Engineer: The target is large ribosomal subunit protein uL10: MSALRQAKEAQVQEISTKISTSAGLVIAEYHGLTVTELQELRTLAEEKDVELKVYKNRIFKIAAKENGIEAINEELVGPNIFAFGKTDDISPAKVLAEFAKKHEQLKLKAGTYEGQVIGLEEVLKVATLPSLEEALTMLAMSMMAPLKYTSVGLNTLVEEGHIGGAAAAVEETAPVETKEETKEDETKEEAK
The starting minibinder is: SELRRARREARRRMIERILDILLEILRVEMPRHAREFRRMIREVMENIGRREGREAIMRIRNMVMSLGGGSELYELAMQLIERIMRLMARQ

The two are predicted to dock like this:
Amino acid sequence: MSALRQAKEAQVQEISTKISTSAGLVIAEYHGLTVTELQELRTLAEEKDVELKVYKNRIFKIAAKENGIEAINEELVGPNIFAFGKTDDISPAKVLAEFAKKHEQLKLKAGTYEGQVIGLEEVLKVATLPSLEEALTMLAMSMMAPLKYTSVGLNTLVEEGHIGGAAAAVEETAPVETKEETKEDETKEEAK
Amino acid sequence: SELRRARREARRRMIERILDILLEILRVEMPRHAREFRRMIREVMENIGRREGREAIMRIRNMVMSLGGGSELYELAMQLIERIMRLMARQ
């Protein structure tokens, strides 16, 4: 087996593993973006736990077939960028769609959502949904609202580690000076 | 195959993560029913991929609909419940 063939098989395996372990992916044409714009997109993607990769279409198509998403291969024409959501199948659609609003050269094509191959219209619809990170942010902001939601508060979320990043990021911005008093009330009310 | 097993495991982890977030939302939005929601969420987690799990998430949906409405957290909870239902239907 030649070194070139072994390298191709390794690339297929790498892509296949990334597809199978990622929550979802979106493909887009990126021709016409500047190096600066691509770096901006990579930075935005990293903030949302989305990994951007460029692969040869022929190698990706093999991996897609192995993973049962070969329907997406119809869209693989020209140079494509592949966005993988590590923890959320909404985030890649959101990041790319948001960037495409400002940069027409980025053209979304297709993706996966909930394990299914979806086309452009569905990707754009998925991009409007709240991501899990946004859901955690909304929860954290609601818990920073005042005392009337008192039973299990920010302390429980942080202590149990259920919401690590977002909740920890906002806990120091809690707005209420008297939340220690509400903890005691919360404990008694929950017990009852 | 190994790839099919990996995909099932990834889907299971996604469902579990959404369930964790859902429980915390429901504890904040509907604190008087937190113990009931915790029990039902655990039942879903223990029965992912089974009829009992799909039935449990439907009971959570019905209870949330009967108790609440109108808040941003309520709408988020409903969206997450529907995502769980769709993910669990894709055996």

Analyst: Every structure and every effect on binding discussed here comes from computation, with no experiment behind it.

Engineer: The first round puts valine in place of the binder's Ala10, which only grazes target Ser20. Is that likely to strengthen binding?

Analyst: Yes, the predicted gain is large, and this becomes the incumbent. Val10, in helix 1, rests against target Thr21 and Ala23, and binder Met14 picks up target Asp89. The branched side chain probably fills space that alanine leaves empty.

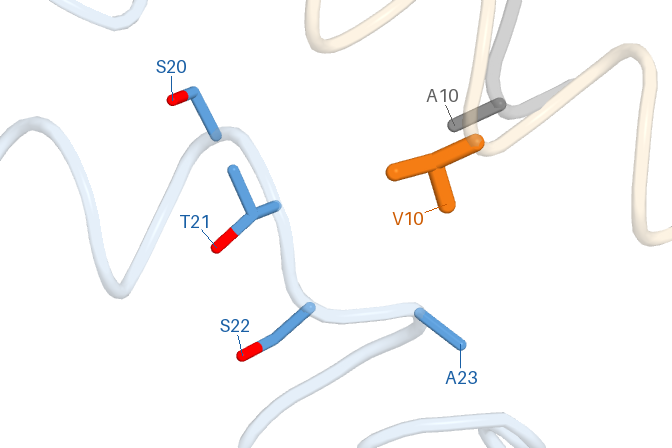
Valine in place of Ala10 near target Ser20, Thr21 and Ala23, with the old side chain gray, the new one orange and target residues blue. The close-ups each come from a single predicted structure, whose polar contacts are dashed; the text counts only contacts that most of the models share.

Engineer: Next, leucine replaces both Ile18, which lies against target Leu132, and Arg86 in helix 4, which forms a salt bridge with target Glu114. How would you categorise the pair?

Analyst: Affinity-reducing, by prediction. Leu18 hardly reaches Leu132, and Leu86 gives up the salt bridge to lean on target Tyr113. The binder shifts, making new contacts but separating Val10 from target Thr21. Either substitution could be responsible.

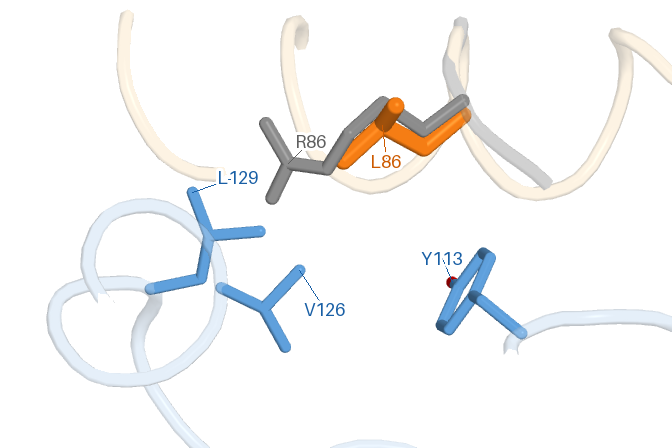
Leucine in place of Arg86 near target Tyr113, with the old binder laid onto the new pose.

Engineer: Take glutamate in place of both Arg17, which contacts target Leu132, and Asp20, which has no stable partner. Is this a gain-of-affinity change?

Analyst: No, modelled affinity falls sharply. Glu17 only brushes target Thr87 and Leu132, while Glu20 remains unengaged. I suspect the shorter reach and reversed charge at 17, near target Asp88 and Asp89, though that substitution isn't isolated.

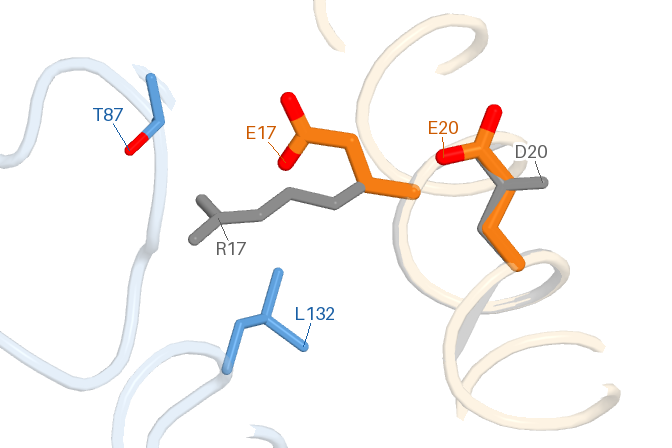
Glutamate in place of Arg17 and Asp20, with target Thr87 and Leu132 and the old binder laid onto the new pose.

Engineer: Binder Arg83 forms salt bridges with target Asp89 and Glu114 and a hydrogen bond with Tyr113. True or false: phenylalanine in its place strengthens binding.

Analyst: False; predicted binding gets much weaker. The variant can't be placed reliably on the target, so its contacts are unknown. Phenylalanine has neither charge nor hydrogen-bond donors on its side chain, which suggests that this polar network anchors the binder.

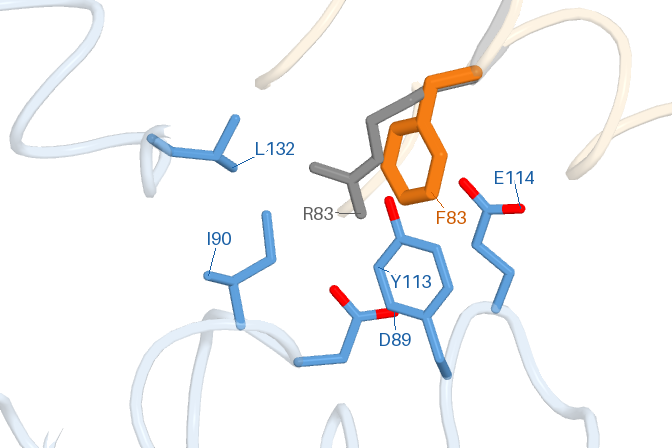
Phenylalanine in place of Arg83, laid onto the earlier pose near target Asp89, Tyr113 and Glu114.

Engineer: With histidine in place of that same Arg83, and aspartate in place of Glu24, which skims target Leu139, does the binder hold on as well?

Analyst: No, it is expected to hold on far less well, and again its position is uncertain. Histidine is short and mostly uncharged, so it probably can't link the target's acidic groups. Asp24 may contribute too.

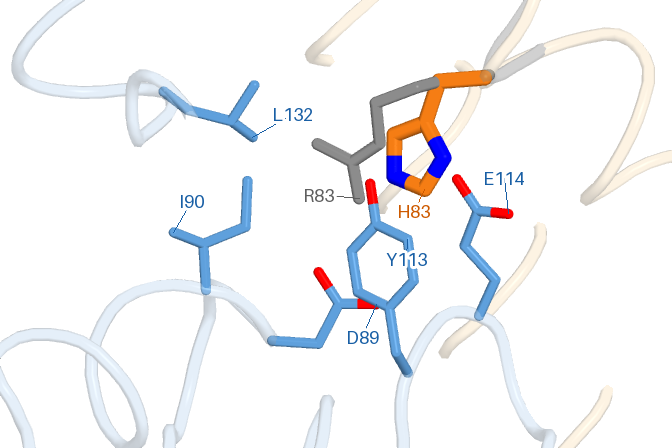
Histidine in place of Arg83, laid onto the earlier pose near target Asp89, Tyr113 and Glu114.

Engineer: Now proline in place of Leu3, which sits against target Glu66, and methionine in place of Ile18, beside target Leu132. Is stronger binding likely?

Analyst: Yes, much stronger in the prediction, and the incumbent takes both. Pro3 lightly touches target Ser16, Ser20 and Asn67, and Met18 keeps the Leu132 contact. Binder Arg83 now nestles against target Tyr113 and Glu114, while Arg86 eases away from Glu114. Proline is often tolerated where a helix begins, and flexible methionine may fit Leu132 well, but neither can be credited separately.

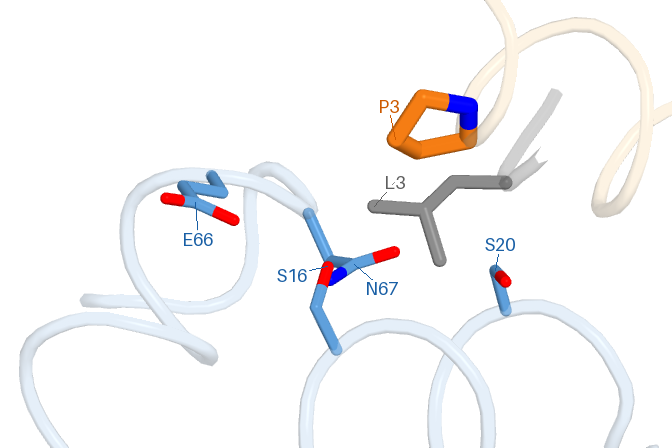
Proline in place of Leu3 near target Ser16, Ser20, Glu66 and Asn67.

Engineer: Binder Leu73, in helix 4, meets target Leu139 and Ser142. Which category does alanine in its place fall into?

Analyst: The affinity-reducing one, as computed. Ala73 makes no lasting contact, the binder moves, and its Leu76 loses target Met138. A methyl group seems too small to cover this largely hydrophobic stretch of target helix.

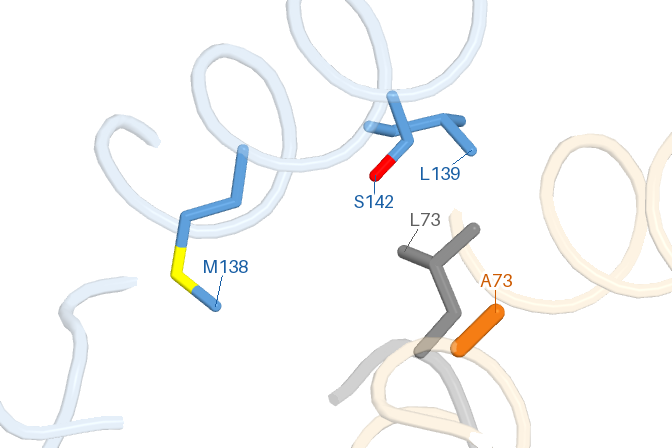
Alanine in place of Leu73 near target Met138, Leu139 and Ser142.

Engineer: Try tyrosine in place of Arg7, which lies along target Ser20 and hydrogen-bonds to Asn67, plus leucine in place of the unengaged Glu82. Does affinity rise?

Analyst: No, predicted affinity drops. In a shifted pose, Tyr7 keeps a backbone hydrogen bond to Ser20 but leaves Asn67 for target Ala23 and Gly115, bonding to the latter's backbone. Leu82 finds no partner. The new contacts may not make up for Asn67.

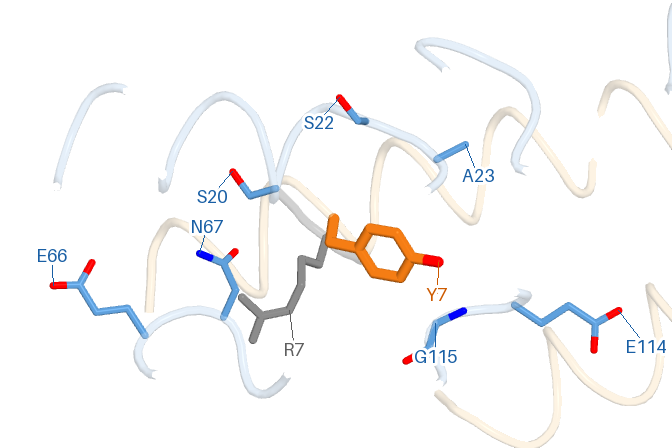
Tyrosine in place of Arg7 near target Ser20, Ala23, Asn67 and Gly115.

Engineer: Arg17 in the incumbent hydrogen-bonds to target Thr87 and contacts Leu132, which binder Leu80 just reaches. True or false: glutamine at 17 with isoleucine at 80 strengthens binding.

Analyst: False; computed binding is far weaker. The binder shifts, Gln17 only grazes those residues, and Ile80 loses touch. Like the glutamate result, this hints that 17 needs arginine's length or charge, although both came with another substitution.

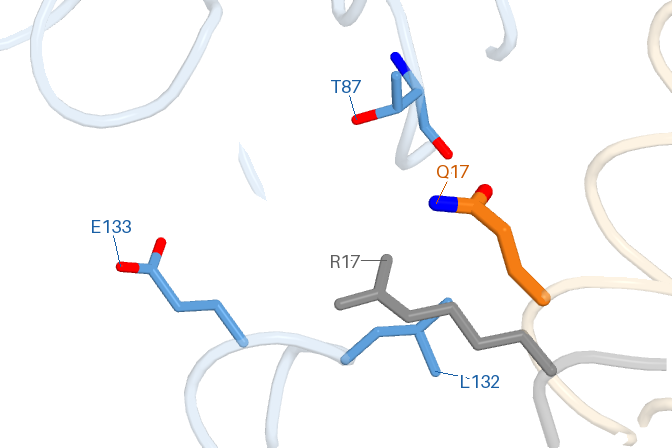
Glutamine in place of Arg17 near target Thr87 and Leu132.

Engineer: Consider tryptophan in place of Arg27, which brushes target Leu157 and His162, and arginine in place of Leu76, which rests on target Ala135 and Met138. Does the binder keep its grip?

Analyst: No, the modelled grip is much poorer. The pose changes, Trp27 has no consistent contact, and Arg76 trades Ala135 for target Pro130 while keeping Met138. Putting a charge on this nonpolar patch is a plausible cause, though Trp27 may share the blame.

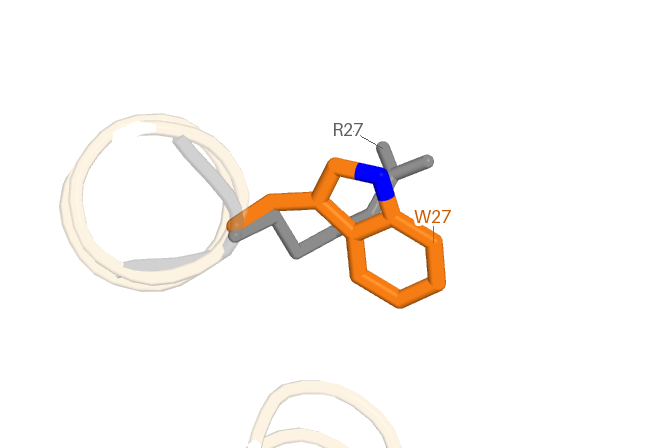
Tryptophan in place of Arg27, with the old binder laid onto the new pose and no target residue close enough to draw.

Engineer: Suppose tyrosine replaces Arg7, the partner of target Ser20 and Asn67, while lysine replaces Val10, which sits on target Thr21 and Ala23. Is that likely to help?

Analyst: No, it probably weakens binding greatly. Tyr7 contacts target Gly115, Lys10 hydrogen-bonds to the backbone of target Ile19, and the displaced binder's Ala6 leaves Ser20. The drop exceeds that of the earlier Tyr7 variant, suggesting that a long, charged residue fits poorly at 10.

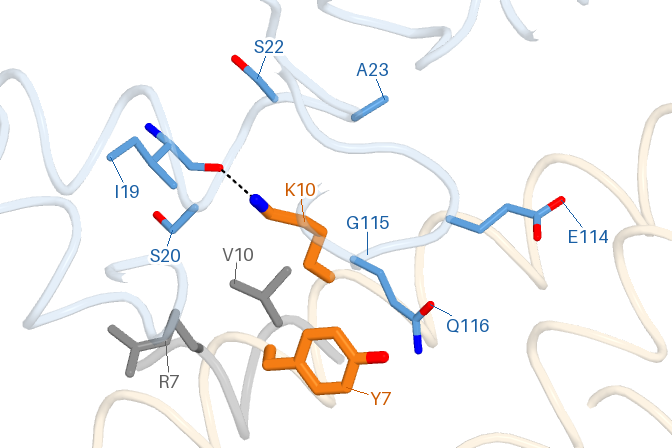
Lysine in place of Val10 and tyrosine in place of Arg7, near target Ile19, Ser20, Ala23 and Gly115.

Engineer: Categorise arginine in place of Met14, which contacts target Ala23 and Asp89, together with tyrosine in place of Gln79, which skims target Pro130.

Analyst: Predicted to be affinity-reducing. Arg14 adds a salt bridge with Asp89, and Tyr79 lies against target Leu129 and Pro130, hydrogen-bonding to the Pro130 backbone. Binder Arg86 settles back against target Glu114, though Val10 loses Ala23. These mostly favorable-looking contacts don't explain the decline.

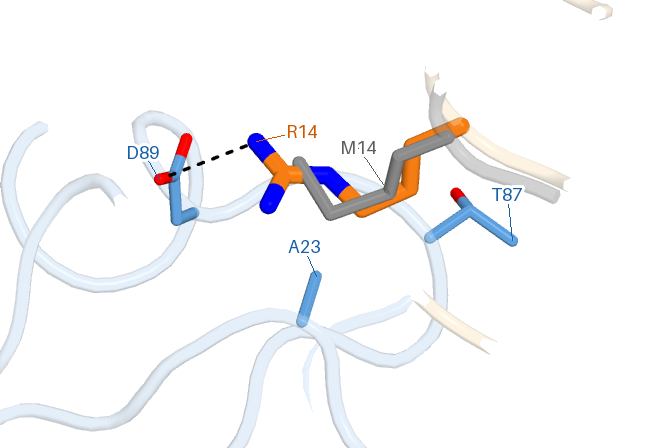
Arginine in place of Met14 near target Ala23, Thr87 and Asp89.

Engineer: What about serine in place of Glu24, now resting on target Leu139, and lysine in place of Arg83, the link to target Asp89, Tyr113 and Glu114? A gain of affinity?

Analyst: No, expected affinity declines. Ser24 scarcely reaches Leu139. Lys83 keeps the Asp89 salt bridge and touches Glu114, but loses the Glu114 bridge and the Tyr113 hydrogen bond. As the binder shifts, its Arg90 leaves target Gln116. The loss is milder than with phenylalanine or histidine, so charge probably helps, while arginine's broad tip reaches more partners.

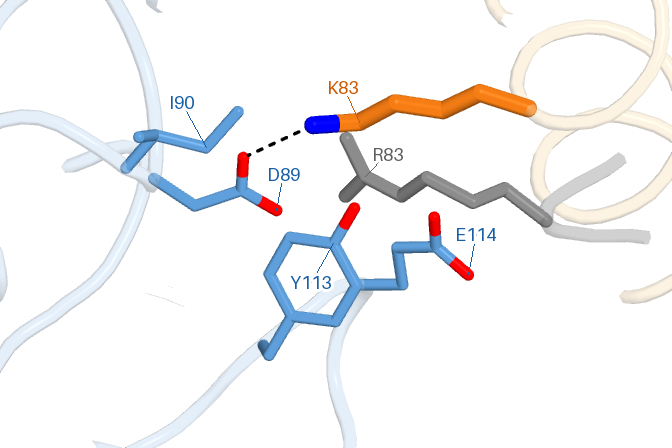
Lysine in place of Arg83 near target Asp89, Tyr113 and Glu114.

Engineer: True or false: phenylalanine in place of Leu76, on target Ala135 and Met138, strengthens binding.

Analyst: False; binding weakens in the model. Phe76 keeps both contacts and adds target Pro130, but the binder moves and its Val28 loses target Met143. The ring may be too bulky to fit without disturbing the packing elsewhere.

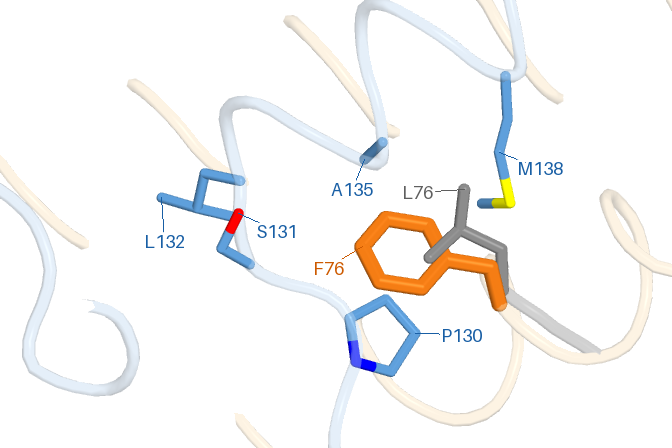
Phenylalanine in place of Leu76 near target Pro130, Ala135 and Met138, with the old binder laid onto the new pose.

Engineer: With serine in place of Gly70, a loop residue with no stable target contact, and phenylalanine in place of Gln79, at the edge of target Pro130, does the binder hold on as well?

Analyst: Yes, and better, by prediction, so both join the incumbent. Phe79 lies against target Leu129 and Pro130, while Ser70 stays unengaged. The pose adjusts, bringing binder Leu76 onto Pro130 and taking Leu73 off target Leu139. The ring's nonpolar packing is the likelier reason, though Ser70 could act through the loop. Tyrosine packed similarly in a variant that fared worse, but that one also carried Arg14.

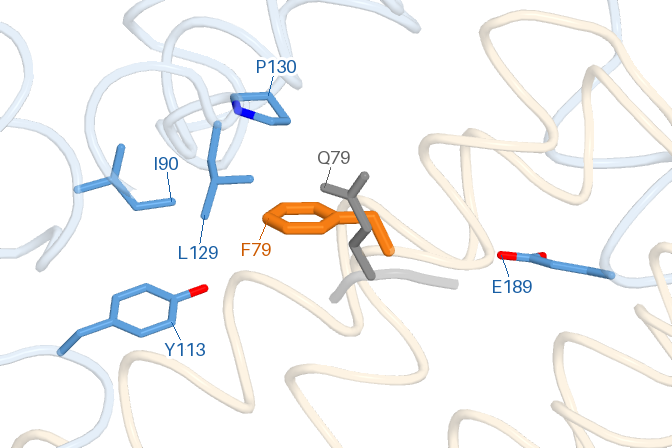
Phenylalanine in place of Gln79 near target Leu129 and Pro130.

Engineer: Which design is best overall?

Analyst: This incumbent, carrying Pro3, Val10, Met18, Ser70 and Phe79. Its interface is confidently modelled, and it is predicted to bind far better than the starting design: SEPRRARREVRRRMIERMLDILLEILRVEMPRHAREFRRMIREVMENIGRREGREAIMRIRNMVMSLGGSSELYELAMFLIERIMRLMARQ

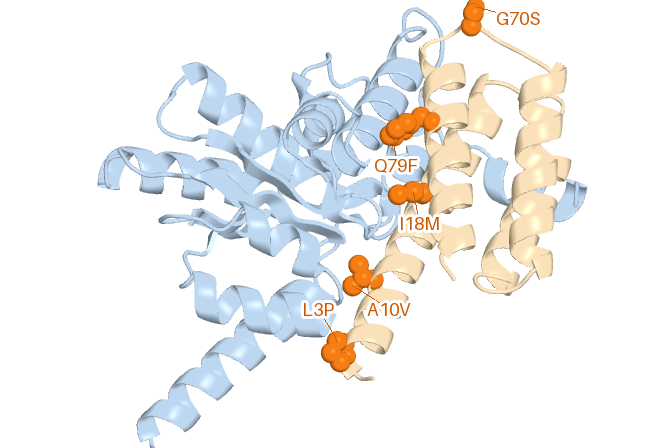
The final complex, with the target pale blue, the binder pale orange and the side chains that differ from the start as orange spheres.

Engineer: What does this target want from a binder?

Analyst: The predictions favor a polar anchor beside nonpolar packing, supplied by helices 1 and 4. The anchor is binder Arg83, linking target Asp89, Tyr113 and Glu114, with Arg86 and Arg90 also pairing with Glu114. Helix 1 offers compact Val10 to target Thr21 and Ala23, Arg7 to Asn67, and long Arg17 to Leu132. Binder Met18, Ile21 and Val28 cover the target helix from Leu132 to Met143, with leucines at 73 and 76 alongside and Phe79 on target Leu129 and Pro130.

The single substitutions argue against losing arginine at 83, shrinking 73 or enlarging 76. Less certainly, the paired ones argue against shorter residues at 17, tyrosine at 7, and charges at 10 or 76. An added contact is no guarantee of better predicted binding, especially when it comes at the expense of an existing one.